The target was a DUF3768 domain-containing protein from Hyphomicrobiales.

Target sequence: MVEYPNKTAQARRRDLTPTERIKLLNDWLRMHGGGGRIAMTAGIAALEDELRNKVIAAVRGFDAFDDDNDPHGEHDCATIEVEDVSILFKIDYYDLTLSHHSPDHSDPDVTCRVLTLMLAEEY

Starting nanobody: EVQLQASGGGLVQAGGSLRLSCAASGSTFGKNPYAWYRQSPGKERELVAKSRSLRSLYADSVKGRFTISNDAAKNTVDLQMNSLKPEDTAVYYCNALYLVRTRGGLEKKDVWGQGTQVTVSS

In silico complex, binder last:
């Protein structure tokens, strides 16, 4: 078992709701690349290097969640406009075999968390 | 809820030009590209142009003559139609696919504007 940095340990605290745990785990993956897997679609891979780097930075720095775009408070997806390109990032929760939905999205011991960056039109 | 309003149609002689505009109102979670479709009497609606992040897509029959573009200042998606032919005569519709957050996740919403008539005379 690999010990994750402070955010994963923080998400296991017993005084957090499941939603708060999911949010912390999702933020850790998006902002720092830890606690899950990151994938890019063909559309993102095809961007010129400078633009693709701006997209990655915008996703990492995104903090404009609100009740309309994040009604469940999980920080699991949003759209971002970067130089007239519309980007979607989305975190999906699988079991450890990647065969089914995770049985508990708030528990990293049973969840494979996958962040996908894509053009909005690819979704 | 997004609403789309198409305008700019009319009567024009062959070889002429028209510029159609599709105004969007309302705000939503995320945006998908806009598209223009057209429908001639007795035919099914067909894609004319689709605005996408990397490159626009055009029907073969309009390539080189039509250009789809965004006008951020007006919040419109425009279709510039040059070198018009009688076979371009149709009702033109604008369309958007928007992403919407629901309790069940993330859904695409298909929104259509009212049509605008383009008539190209010989």
């Amino acid at each position: 078992m690999v010990e994750y940095p402070n955010k994963t340990a923080q998400a296991r605290r017993r005084d957090l709701t499941p939603t708060e745990r999911i949010k912390l785990l999702n933020d850790w993956l998006r902002m720092h690349g830890g606690g899950g897997r990151i994938a890019m679609t063909a559309g993102i891979a095809a961007l010129e290097d400078e633009l693709r780097n701006k997209v990655i930075a915008a996703v990492r720095g995104f903090d404009a969640f609100d009740d309309d775009n994040d009604p469940h408070g999980e920080h699991d997806c949003a759209t971002i406009e970067v130089e007239d390109v519309s980007i979607l990032f989305k975190i999906d929760y699988y079991d450890l075999t990647l065969s089914h939905h995770s049985p508990d999205h708030s528990d990293p011991d049973v969840t494979c968390r996958v962040l996908t960056l894509m053009l909005a039109e690819e979704y | 809820e997004v609403q789309l309003q198409a305008s700019g149609g009319g009567l024009v002689q062959a070889g002429g030009s028209l510029r159609l505009s599709c105004a969007a109102s309302g705000s939503t979670f995320g945006k998908n590209p806009y598209a223009w479709y057209r429908q001639s009497p007795g035919k099914e609606r067909e894609l004319v142009a689709k605005s996408r992040s990397l490159r626009s897509l055009y029907a073969d029959s309009v390539k080189g003559r039509f250009t789809i573009s965004n006008d951020a200042a007006k919040n419109t998606v425009d279709l510039q139609m040059n070198s018009l032919k009688p076979e371009d005569t149709a009702v033109y519709y604008c369309n958007a696919l928007y992403l919407v957050r629901t309790r069940g996740g993330l859904e695409k919403k298909d929104v259509w504007g009212q049509g605008t008539q383009v008539t190209v005379s010989s």

The site combined a strand surface (including target C77, T79, L88 and L119), an acidic loop (target D68 to D76) and the end of the chain (target A120 to Y123). Numbering is sequential along each chain, not by an antibody scheme, and residues are the binder's unless marked as the target's. All structures and outcomes here were computed, not measured.

## R101→F/L106→F

In CDR3, R101 formed a salt bridge with target D76 and lay against target N69, P71 and C77, while L106 contacted target L88 and Y123. Predicted affinity was lower than for the starting baseline. The mutant could not be placed reliably; losing the charge pair was one possible cause.

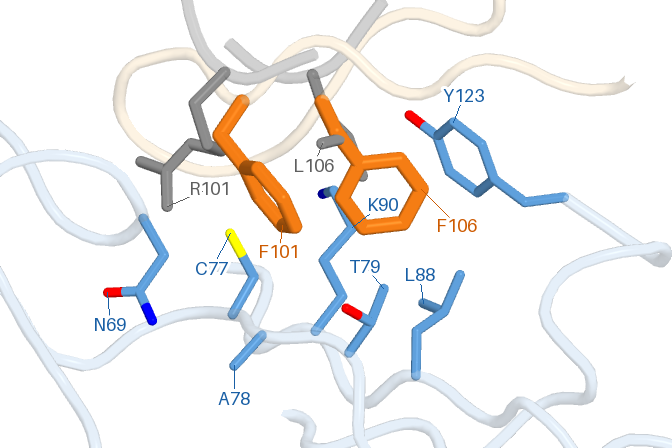
R101→F/L106→F is shown near target N69, C77, L88 and Y123, with old side chains gray, new ones orange and target residues blue. The close-ups each come from a single predicted structure, whose polar contacts are dashed; the text follows the consensus of the predictions, so the two can differ.

## P33→A/R101→L

P33 in CDR1 grazed target E121, and R101 paired with target D76. This mutant was a poorer predicted binder, with no dependable binding geometry. Leucine, like phenylalanine, could not supply the salt bridge, though P33→A may also have contributed.

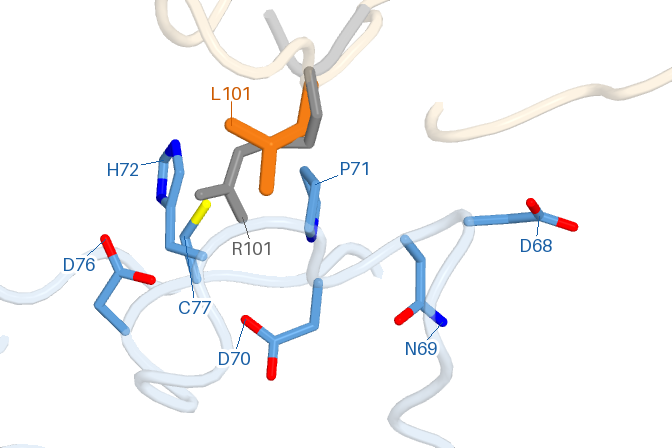
R101→L is shown with target N69, P71, D76 and C77.

## S53→Y/L54→I/K108→I

In CDR2, S53 hydrogen-bonded to target E121 and L54 rested on target L47 and L119. In CDR3, K108 bonded to the backbone of target Y123. Computed binding went down, and the placement was uncertain. Tyrosine may have crowded the serine's spot, and I108 had no side-chain hydrogen-bond donor.

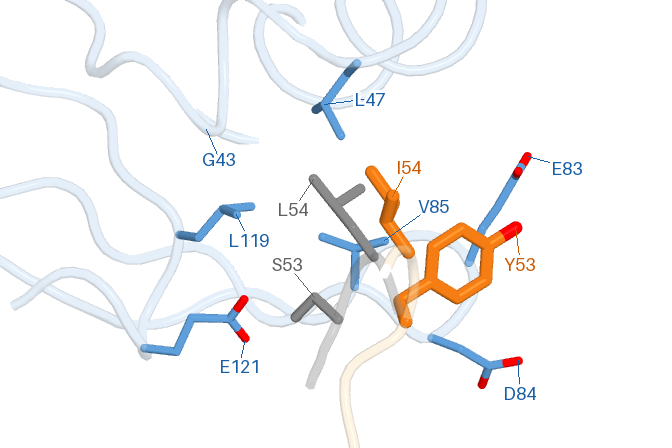
S53→Y/L54→I is laid onto the baseline's pose near target L47, V85, L119 and E121.

## P33→I

P33 made only glancing contact with target E121. Predicted affinity was much higher with isoleucine, and this mutant became the baseline. I33 settled against target E121, and K31 gained a salt bridge to target E81. Replacing proline probably both extended the side chain's reach and freed the CDR1 backbone.

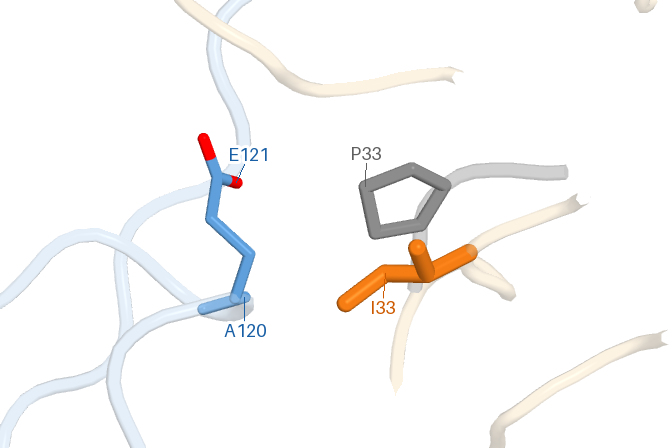
P33→I is shown beside target A120 and E121.

## L99→F/R101→K/T102→K

In the baseline's CDR3, L99 touched target Y123, R101 paired with target D76, and T102 brushed target H72. Computed binding went up, and all three changes were kept. Each new residue retained its predecessor's contacts, while R103 gained a salt bridge to target E74 and L106 reached target K90. The loop may have seated better as a whole, with lysine preserving the charge at 101.

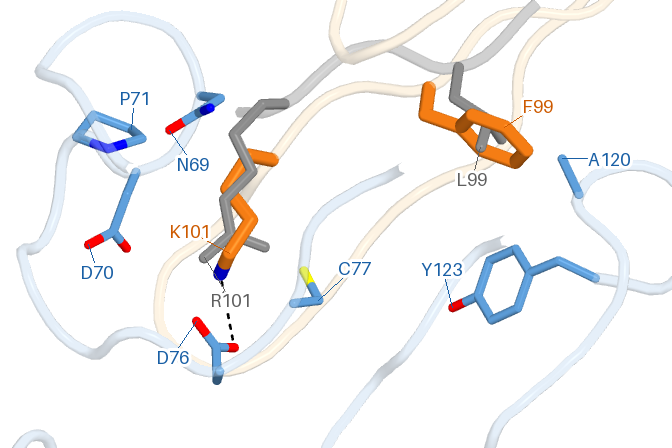
L99→F/R101→K is shown with target P71, D76, C77 and Y123.

## G105→P

G105 in CDR3 lightly touched target D76 and K90. Proline was predicted to destabilize the complex greatly. P105 found no lasting contact, and although F99 gained target A120, F29 lost target L88 and R103 lost its backbone hydrogen bond to target H72 and salt bridge to target E74. The loop probably needed a backbone shape that proline could not adopt.

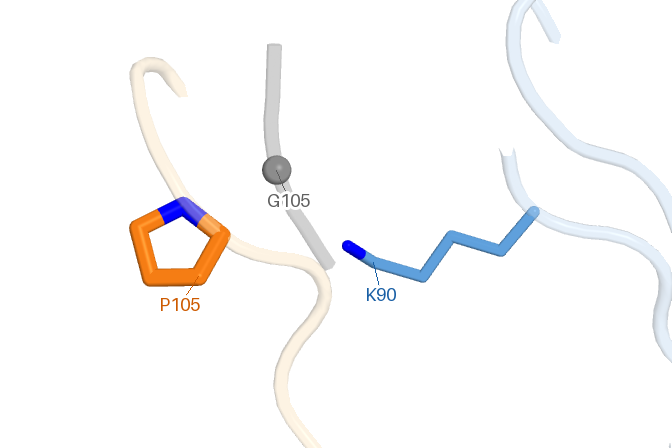
G105→P is shown near target K90.

## F99→R/L106→N/K108→R

All three CDR3 residues leaned on target Y123, and L106 also covered target L88 and K90. The mutant was a far poorer predicted binder. No reliable complex emerged, but polar groups at 99 and 106 plausibly suited this leucine and tyrosine surface badly.

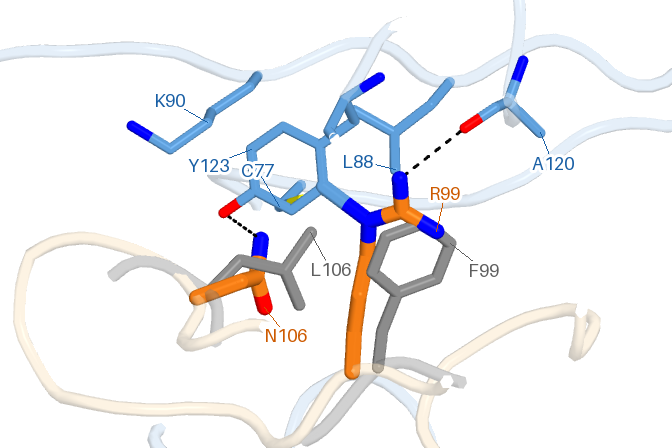
F99→R/L106→N is shown with target L88, K90, A120 and Y123.

## N32→A/L57→I

Neither N32 in CDR1 nor L57 in CDR2 consistently touched the target. Computed binding went down sharply. The replacements also stayed out of contact, yet S53 lost its backbone hydrogen bond to target E121, L106 left target K90, and K108 lost its packing against target Y123. Contacts at the changed positions did not explain this.

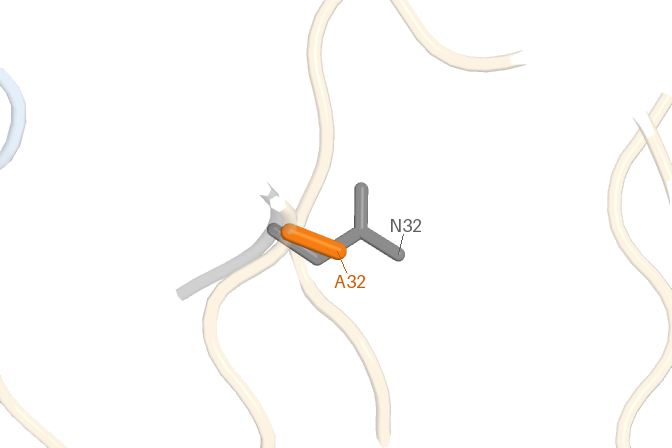
N32→A is shown with no target residue close enough to draw.

## Y34→M/R52→K/L97→E

R52 in CDR2 skimmed target E121, while Y34 in CDR1 and L97 in CDR3 had no persistent target partner. The changes were predicted to stabilize the complex and were carried forward. K52 still only skimmed target E121, and M34 and E97 made no regular contact, leaving the gain unexplained.

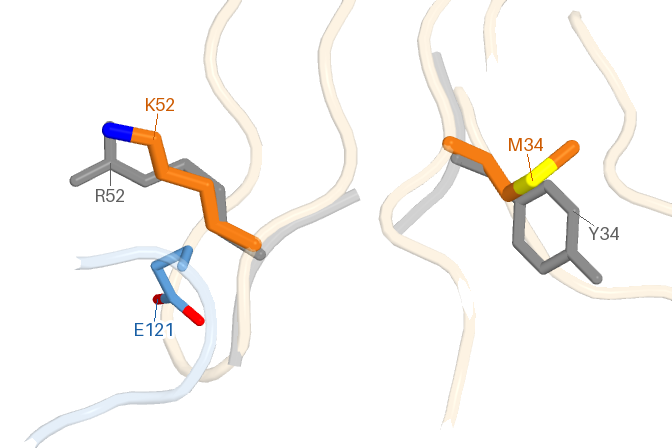
Y34→M/R52→K is shown with target E121.

## N32→A/S56→N

N32 and the CDR2 residue S56 both lacked stable target contacts. Predicted affinity was lower. Neither replacement engaged the target, and packing was again lost between L106 and target K90 and between K108 and target Y123. The repetition suggested an indirect effect of N32→A in these backgrounds, though it was not tested alone.

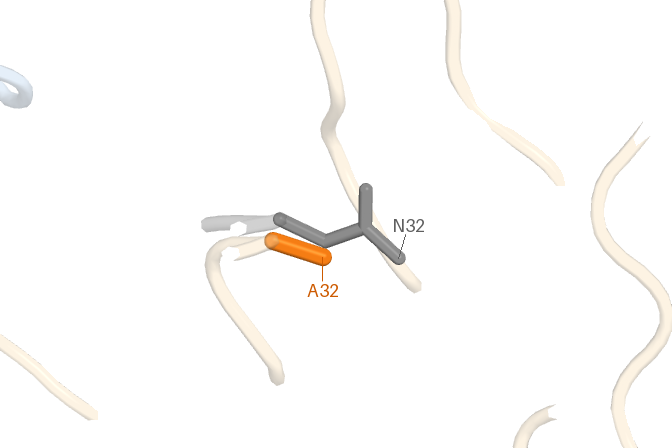
N32→A is shown without target residues, none being within drawing range.

## K31→I/L57→I/G105→Y

K31 in CDR1 formed a salt bridge with target E81, L57 had no regular partner, and G105 grazed target D76 and K90. The result was a poorer predicted binder. I31 held no contact, and Y105 only brushed target K90 and Y123. S27, N32 and framework A72 gained contacts with target D68, A120 and E81, respectively, but R103 lost its hydrogen bonds to target H72 and L106 left target C77. Disturbance of CDR3 may have outweighed the gains.

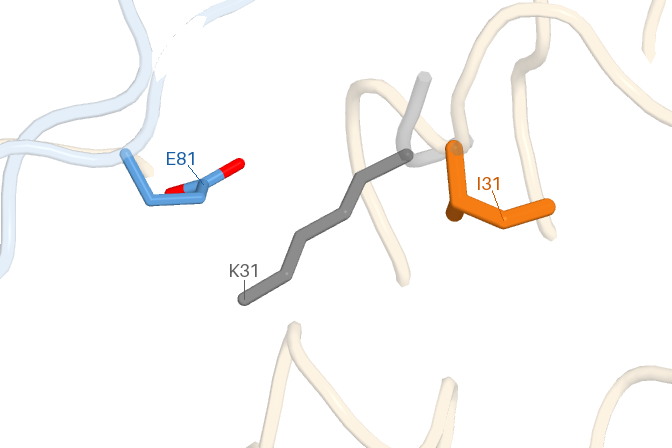
K31→I is shown beside target E81.

## K31→I/N32→A

K31 still paired with target E81, and N32 had no consistent contact. Computed binding went up, making this mutant the baseline. I31 lightly touched target A120, and A32 grazed target A120 and E121. T28 now lay against target D68 and made a backbone-to-backbone hydrogen bond with target N69, while F29 gained a backbone hydrogen bond to target T79.

A reseated CDR1 may have repaid the loss of the salt bridge and of packing by L106 on target C77 and K108 on target Y123. Both changes had appeared in poorer mutants, so their value seemed to depend on the surrounding sequence.

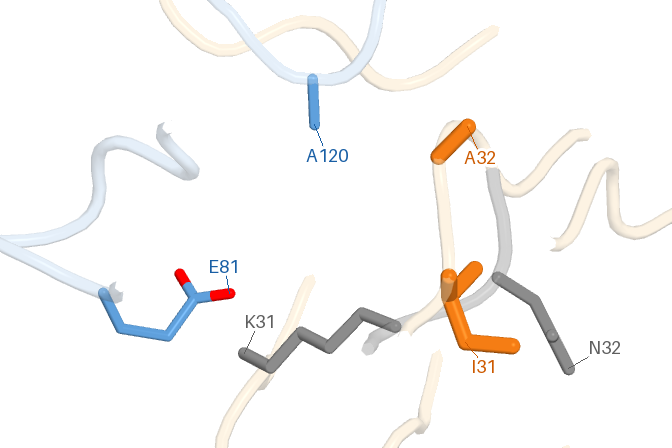
K31→I/N32→A is shown with target E81 and A120.

## G30→S/I33→Q/F99→R

G30 in CDR1 just reached target T79, I33 rested on target E121, and F99 nestled among target T79, L88, A120 and Y123. Predicted affinity was far lower, and the binding mode was unresolved. F99→R had now featured in two large losses, suggesting a need for a hydrophobic residue there, although neither mutant isolated it.

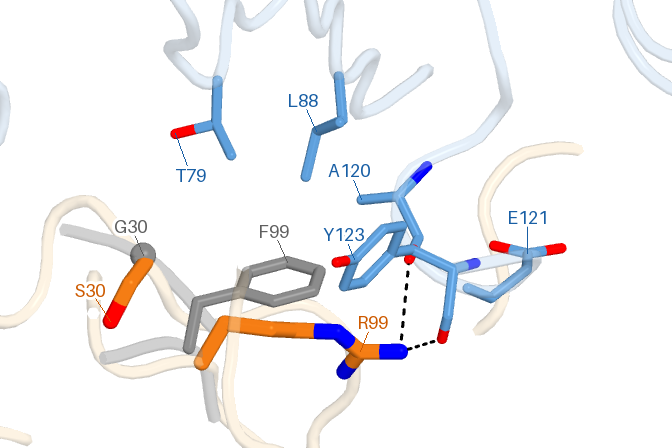
G30→S/F99→R is shown with target T79, L88, A120 and Y123.

## I31→W/L54→W/R103→K

I31 grazed target A120, L54 sat against target L47 and L119, and R103 engaged target H72 and E74. These changes were predicted to destabilize the complex severely. With no trustworthy geometry to inspect, crowding by either tryptophan was only a possible explanation.

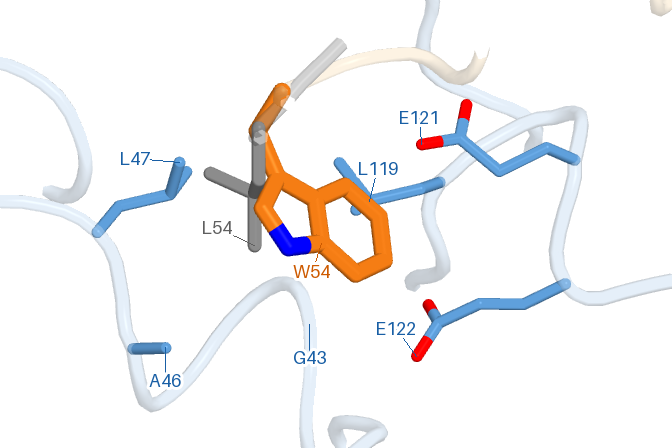
L54→W is laid onto the baseline's pose near target G43, A46, L47 and L119.

## L54→M/R103→K/G104→K

L54 contacted target L47 and L119, R103 held target H72 and E74, and G104 lay at the edge of target E74, D76, K90 and Y93. Computed binding went down. M54 kept target L47 but lost target L119, K103 kept target H72 but lost the salt bridge, and K104 found no stable partner. Leucine's branching and arginine's reach may both have mattered.

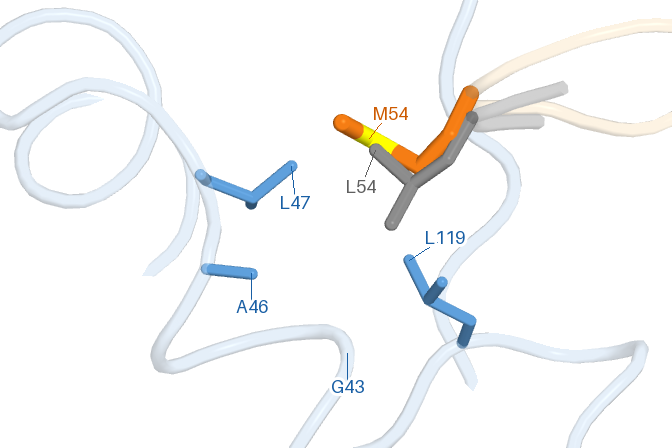
L54→M is shown with target G43, A46, L47 and L119.

## The final design and what the predictions favored

The best design carried K31→I/N32→A/P33→I/Y34→M/R52→K/L97→E/L99→F/R101→K/T102→K. It was a far better predicted binder than the start, with a confidently modelled interface.

Final sequence: EVQLQASGGGLVQAGGSLRLSCAASGSTFGIAIMAWYRQSPGKERELVAKSKSLRSLYADSVKGRFTISNDAAKNTVDLQMNSLKPEDTAVYYCNAEYFVKKRGGLEKKDVWGQGTQVTVSS

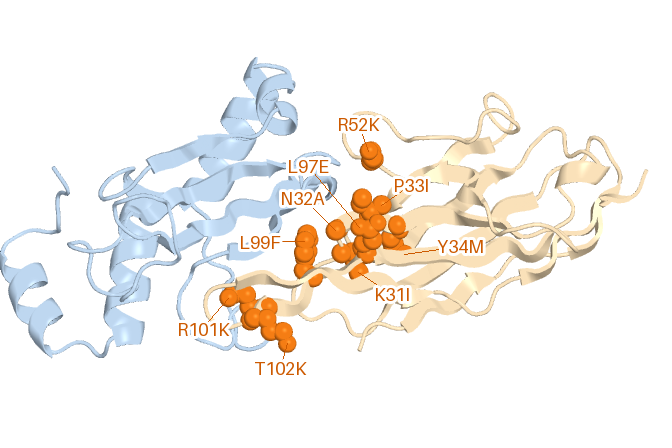
The final complex is shown with the target pale blue, the binder pale orange and side chains that differ from the start as orange spheres.

The predictions favored a hydrophobic center, with F29, F99 and L106 around target L88 and the latter two also on target Y123. Beside it, they favored positive charges facing the acidic loop: lysine or arginine at 101 for target D76, and arginine at 103 for target E74.

In CDR1, isoleucine at 33 against target E121 was the only gain traced to a single change, while T28 and F29 supplied backbone hydrogen bonds. In CDR2, the favored pattern was a small hydrogen-bonding residue at 53 for target E121 and leucine at 54 for target L47 and L119. K108 added a hydrogen bond to the backbone of target Y123.

The predictions most clearly disfavored proline at 105. On the weaker evidence of combined changes, they also argued against polar residues at 99 and 106, uncharged residues at 101, and bulky aromatics at 53 and 54.